Side-chain swaps in a minibinder against the GTPase Era

The target was the Era-type G domain of the GTPase Era from Caulobacter vibrioides.

Target sequence: RAGFAAIIGAPNAGKSTLVNRMVGAKVSIVTQKVQTTRFPVRGVAIEGDTQIVLVDTPGIFSPRRRLDRAMVRAAWAGSEEAEATVHLVDVQAELASRADKATPGEYRSAQDVQTIIEGLKAADRKVILALNKIDGIKRDTLLAVAKDFFDTGVYSDVFMISASTGAGVEDLTAKLVSMMPE

Starting binder: DHHRRLARAFRRALRALLLALAALFRLNREASDDADDRIGEVVVVMDPYEDEDDDDIYFNFDIRVETNSGRRRPLTASERRFFMRNMRRYQ

The predicted pose of the binder on its target:
Amino acid sequence: RAGFAAIIGAPNAGKSTLVNRMVGAKVSIVTQKVQTTRFPVRGVAIEGDTQIVLVDTPGIFSPRRRLDRAMVRAAWAGSEEAEATVHLVDVQAELASRADKATPGEYRSAQDVQTIIEGLKAADRKVILALNKIDGIKRDTLLAVAKDFFDTGVYSDVFMISASTGAGVEDLTAKLVSMMPE
Amino acid sequence: DHHRRLARAFRRALRALLLALAALFRLNREASDDADDRIGEVVVVMDPYEDEDDDDIYFNFDIRVETNSGRRRPLTASERRFFMRNMRRYQ
């Protein structure tokens, strides 16, 4: 099995931490002849005989290099063409925002989360939700947040994880493996 | 036109590259007893060229490895042969 998985989310959601834990090696791809372009590949995760290429969001919400966008979309499944897409959410920031006790950065994170959900609804997409940074949060609180997110209709699955400690990451990885084509 | 040929050739090369790199990473993990000597990051520079004998666009690859300990190196000769074999397999 081999395929592509996209990790999307607000800045500071923990995407790099999650990718670092999942991959055996990071991959950076540059071409100087077309324009110096860093393609949105984070690395490759290997679980048994399954290979998962982890990609960033290819500018669906914050495009950076418009000149090469068509090539990037054709070359890999971004969030729109990956076999699996994971929406990573900083649950600490979400809870702080809901309690009206968030820092400005945490409010911006919560706003970015809503922008992503609106984009997913407009695209009629279902993705995997990963609530990150669960450390120290009561289970009942996590379940309530998970239900609120699930009720948006854009999620097919919900995982509760800590990218920094690894909690729940094995279950998320197993789900991604199950979605990779032969 | 030239831009569409370039984009198509790039997509084909990129897919093959990613599959060949994944195979190389698996080989490296099996061959390396010390986790610090395992590949932790790879930077690939892809540069296009045209073969005068046909109209197809091809890519050269310059692959640089950084181990988990931070040591930077090129692919070994055996790693490069394995990588190139897999590149041909997946194209």

Every structure and binding outcome here was computed, and none was measured.

The first step, F10->E with S78->D in the binder, was predicted to weaken binding. F10, in the first helix, had rested against target F39 and A75, while S78, in the second, had no lasting contact. Losing aromatic packing may have hurt, but the variant could not be placed reliably. The starting binder remained the parent, the best design so far.

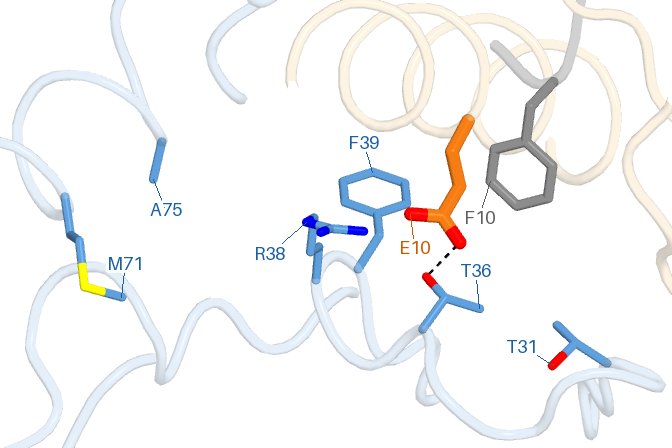
F10->E near target F39 and A75, with the old side chain gray, the new one orange and target residues blue. Dashes in these pictures mark polar contacts in a single prediction; the description keeps to bonds found in a majority of the models.

E41->Q was predicted to be neutral and was dropped. On the binder's first strand, E41 had lain against target K26. Its negative charge seemed dispensable, though the variant's pose was uncertain.

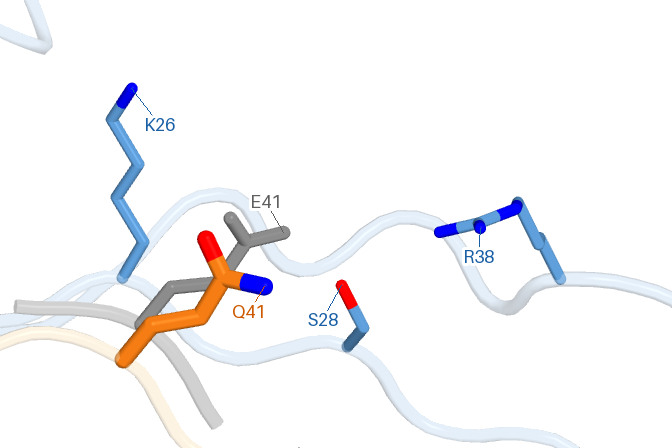
E41->Q beside target K26, S28 and R38.

Together, A23->K and R26->A were predicted to strengthen binding greatly. Both helix positions had only grazed target Q51. Now the longer lysine hydrogen-bonded to it and the small alanine packed against it. Binder R15 and L19 also gained contact with target F4, and L19 with A2. The helix may have seated better, though neither swap could be credited alone. Both entered the parent.

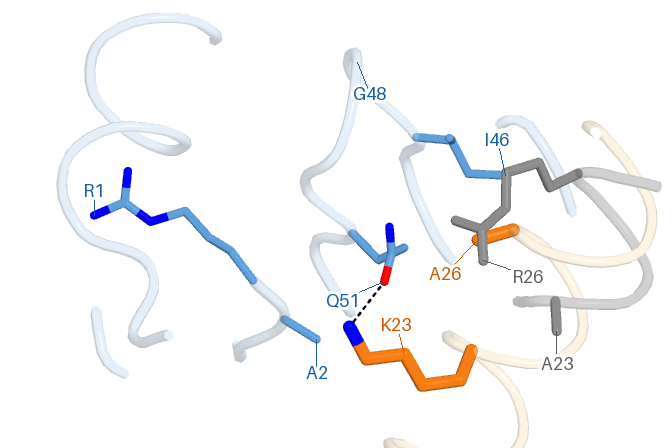
A23->K and R26->A near target I46, G48 and Q51.

A22->F with M46->V was predicted to be strongly deleterious and was discarded. Binder A22 had nestled against target V44 and Q51, while M46, on the strand, had packed against target I29 and hydrogen-bonded to the V30 backbone. No reliable pose emerged, but phenylalanine may have been too bulky, valine too short, or both.

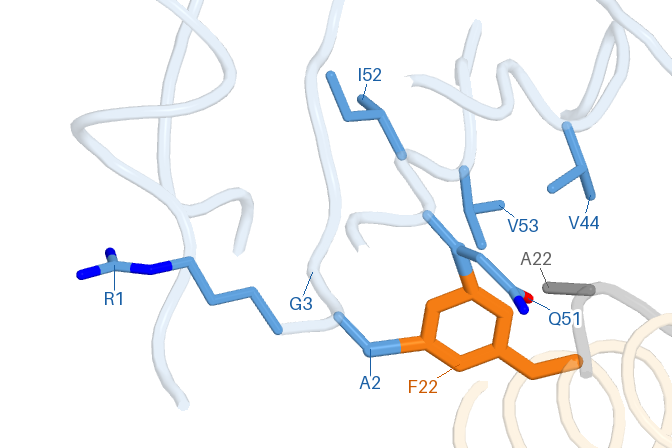
A22->F among target V44, Q51 and V53.

G40->A was predicted to leave binding unchanged, so the parent stood. This strand position kept its backbone hydrogen bond to target K26, an interaction that needs no particular side chain.

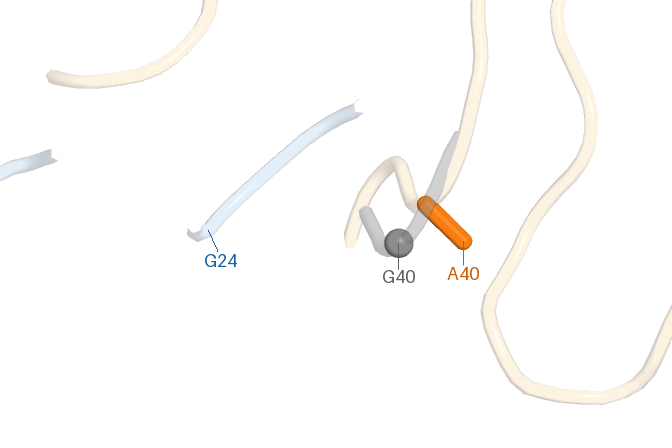
G40->A next to target G24.

The swap F25->I was predicted to be beneficial. This helix position kept its contacts with target A25 and V44 but exchanged V27 for I46, and binder K23 added packing against target Q51. The compact, branched isoleucine probably fitted this hydrophobic patch better than a flat ring. It joined K23 and A26 in the parent.

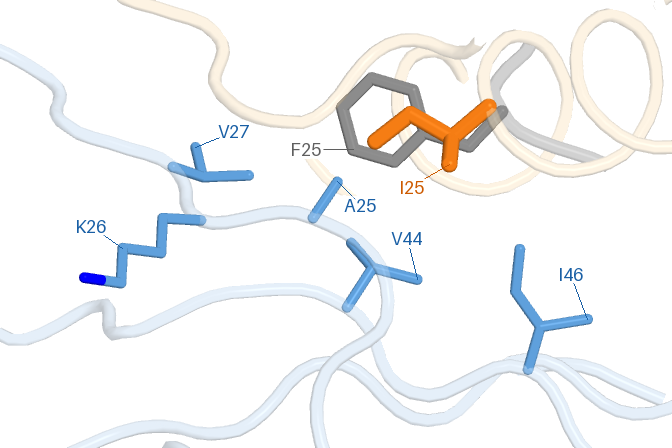
F25->I among target A25, V27, V44 and I46.

Combining F10->E, G40->A and D47->T was predicted to be neutral. E10 stayed against target F39 and added a hydrogen bond to T31 and a salt bridge to K33. Binder A40 kept its backbone bond, and position 47 still just brushed target Q32. The polar contacts may have offset the lost ring, but nothing was carried forward.

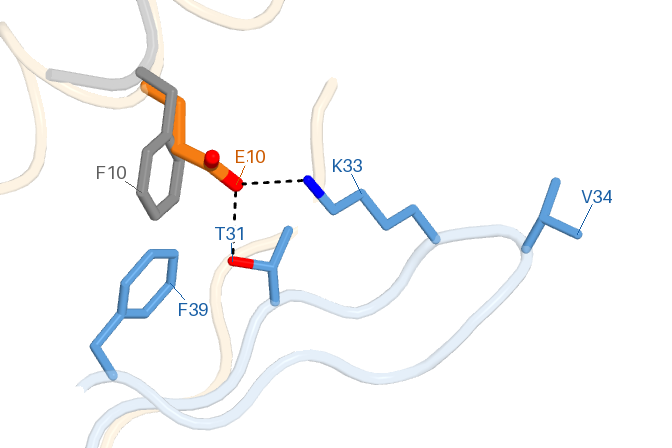
F10->E with target T31, K33 and F39.

On the updated parent, G40->A alone was again predicted to be neutral. The backbone bond to target K26 persisted, suggesting room for a methyl group but no reward for it. Glycine stayed.

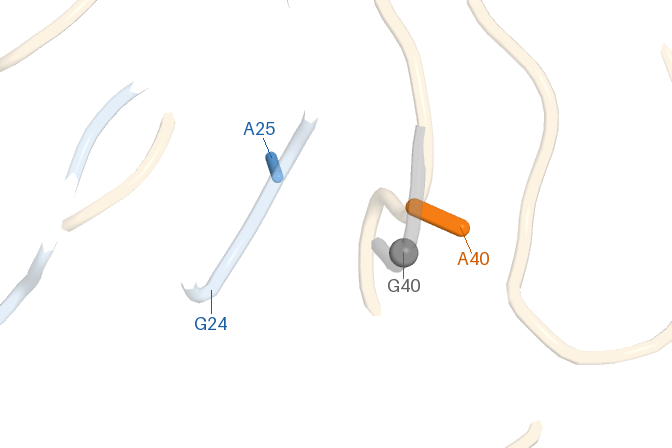
G40->A beside target G24 and A25.

V43->N with S69->A was predicted to make little difference and was set aside. Strand position 43 skimmed target S28 with either side chain, and loop position 69 had no stable contact, so there was probably little to gain or lose.

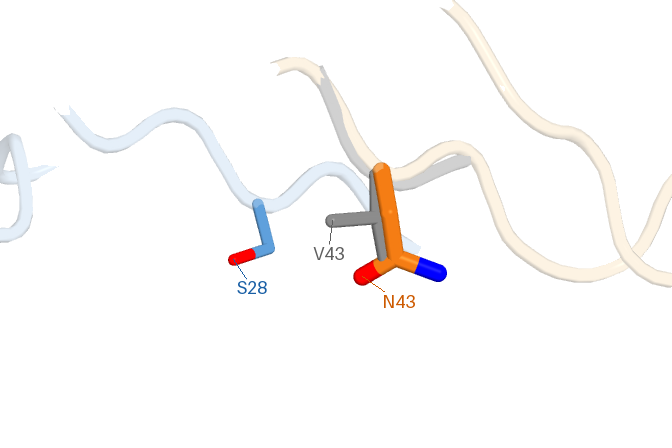
V43->N near target S28.

The next step, I25->F with V43->H, was predicted to weaken binding. The restored ring touched target V27 in place of I46, and binder K23 lost its packing against target Q51, reversing the earlier changes. H43 gained a hydrogen bond to target S28 and contact with V30, apparently too little to compensate. The parent kept I25 and V43.

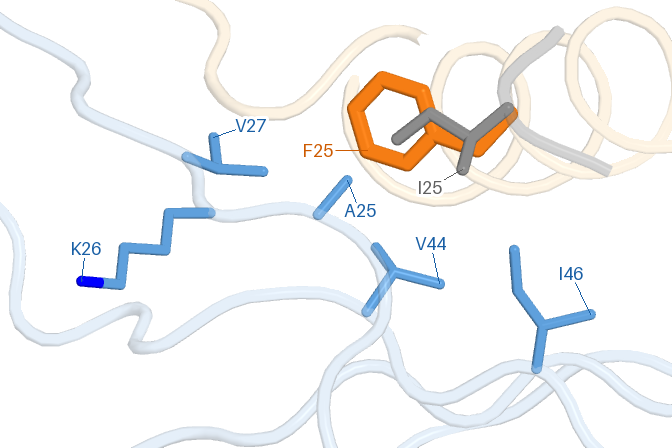
I25->F among target A25, V27, V44 and I46.

By itself, F10->E was predicted to be deleterious and was rejected. The glutamate left target F39 for V34 and T36, forming no salt bridge, while binder L17 and M46 lost target I29. Reduced hydrophobic packing was a plausible cause.

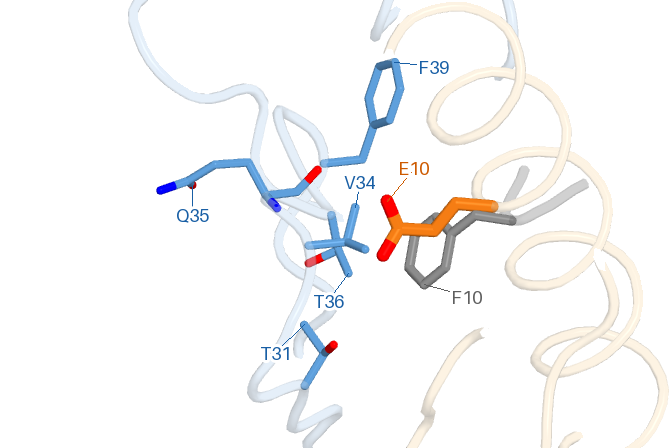
F10->E near target V34, T36 and F39.

G40->S was predicted to be neutral, leaving the parent as it was. Like alanine, serine preserved the backbone bond to target K26, and its hydroxyl found no partner on the target.

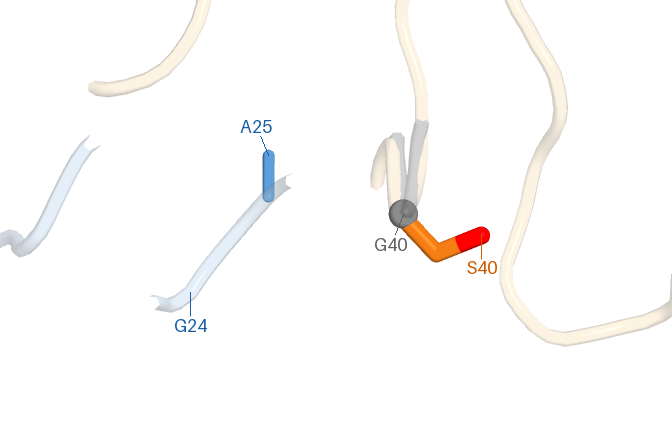
G40->S beside target G24 and A25.

Pairing V43->H with D47->T was predicted to have no clear effect, and neither was kept. H43 only skimmed target S28 and V30, as T47 did target Q32 and K33. This tolerance of histidine suggested that I25->F had caused the earlier setback.

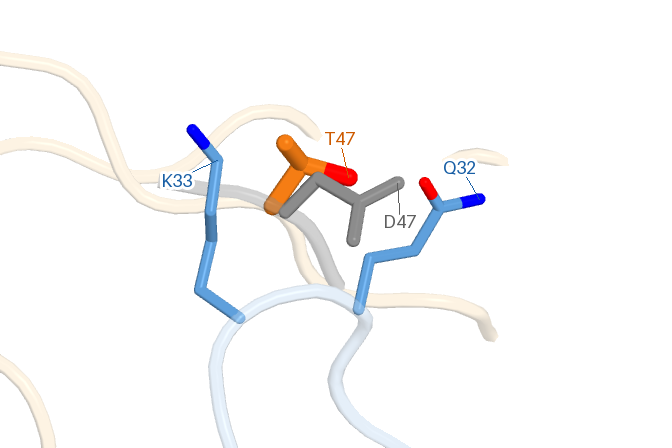
D47->T near target Q32 and K33.

In the first helix, R11->L was predicted to be neutral. Leucine retained arginine's contact with target F61 and added V72, A75 and W76. Those hydrophobic neighbors should suit leucine, so the contacts did not explain the lack of gain. R11 stayed.

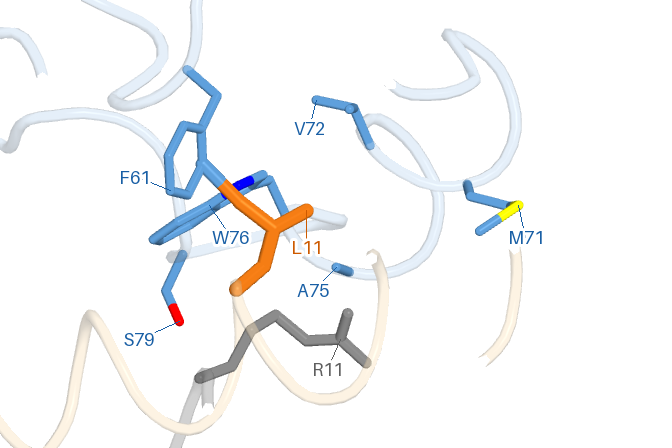
R11->L among target F61, V72, A75 and W76.

E41->D was predicted to leave binding about the same and was not adopted. The shorter acid scarcely reached target K26, where glutamate had packed. As with glutamine, the result suggested that this side chain mattered little.

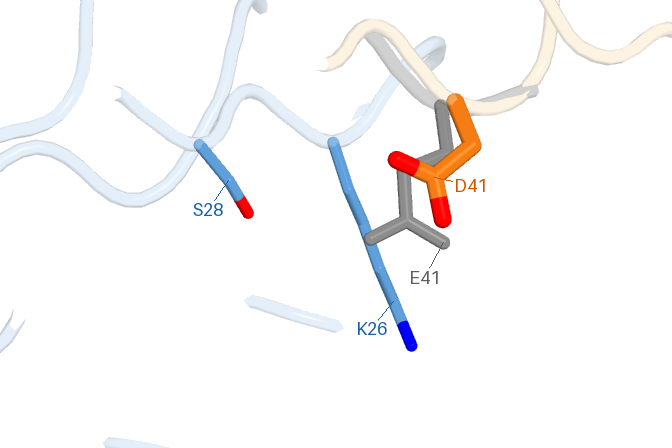
E41->D beside target K26 and S28.

The triple swap R29->Q, D47->T and D55->G was predicted to be neutral. Helix position 29 traded packing against target I46 for a hydrogen bond to the G24 backbone. T47 settled against target Q32, and loop position 55 still had no lasting contact. Gains and losses may have cancelled, and the parent stood.

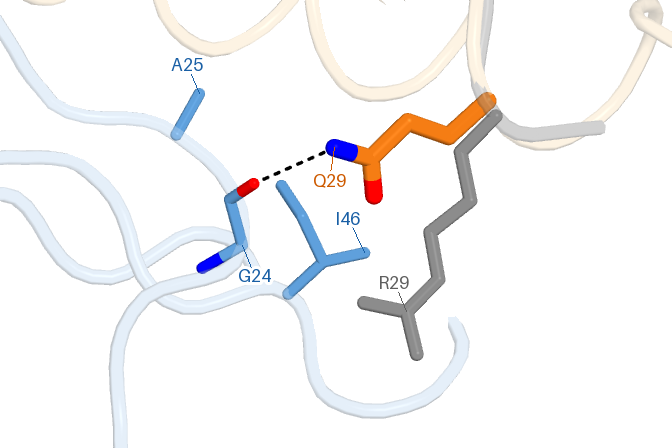
R29->Q near target G24, A25 and I46.

F10->V with P48->S was predicted neither to strengthen nor to weaken binding, and was dropped. The swaps removed contacts with target F39 and K33, respectively. Binder R11 formed a salt bridge with target E81 and binder R15 hydrogen-bonded to that residue's backbone, perhaps making up the loss.

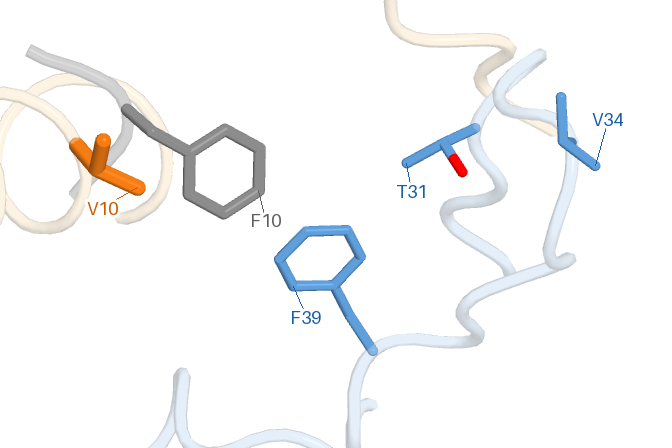
F10->V near target T31, V34 and F39.

L6->Y, F10->E and D47->T together were predicted to strengthen binding. In the first helix, L6 had lacked a stable partner, whereas Y6 lay against target K33, which binder P48 no longer contacted. E10 only grazed target T31, and position 47 still brushed target Q32. An aromatic ring can pack along lysine's hydrocarbon stem, and the other swaps had brought no gain before, so tyrosine was the likeliest contributor, though it was never tried alone. All three were kept.

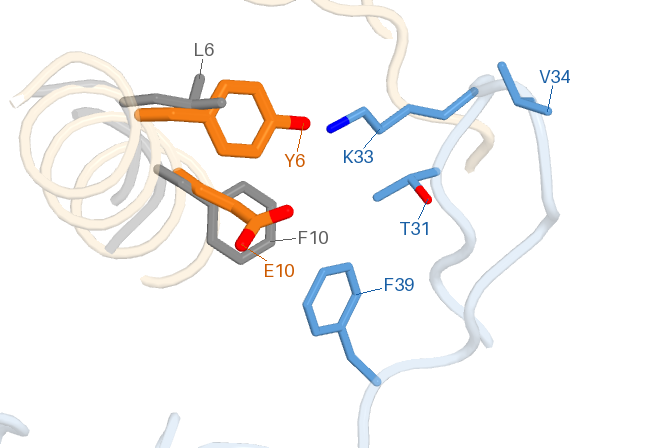
L6->Y and F10->E near target T31, K33, V34 and F39.

That design was the best overall, predicted to bind far more strongly than the start, with a confidently modelled interface. It carried L6->Y, F10->E, A23->K, F25->I, R26->A and D47->T.

Final binder: DHHRRYARAERRALRALLLALAKLIALNREASDDADDRIGEVVVVMTPYEDEDDDDIYFNFDIRVETNSGRRRPLTASERRFFMRNMRRYQ

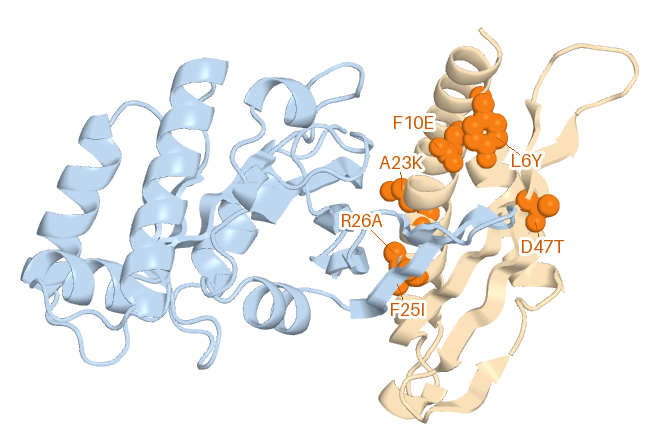
The final complex, with the target pale blue, the binder pale orange and side chains that differ from the start as orange spheres.

The predictions favored a binder that offered this target both a strand and a helix. Binder positions 40, 42, 44 and 46 paired through their backbones with target K26, S28, V30 and Q32, and the swaps tried at 40, 41 and 43 appeared tolerated. On the helix, hydrophobic L14, L17, L18 and L19 covered a surface including target F4, I29, F39, V41 and V53, while binder R15 formed a salt bridge with target E80. These helix residues were never swapped, so their importance was inferred from contacts.

Farther along the helix, the predictions favored small alanines at 22 and 26 and a hydrogen-bonding lysine at 23, all around target Q51, plus isoleucine at 25 against target A25, V44 and I46. Tyrosine at 6, facing target K33, was favored in company with binder E10 and T47. They disfavored phenylalanine at 25, a bulky ring at 22 combined with valine at 46, and glutamate at 10 on its own. Extra contacts alone, as with leucine at 11, did not ensure stronger predicted binding.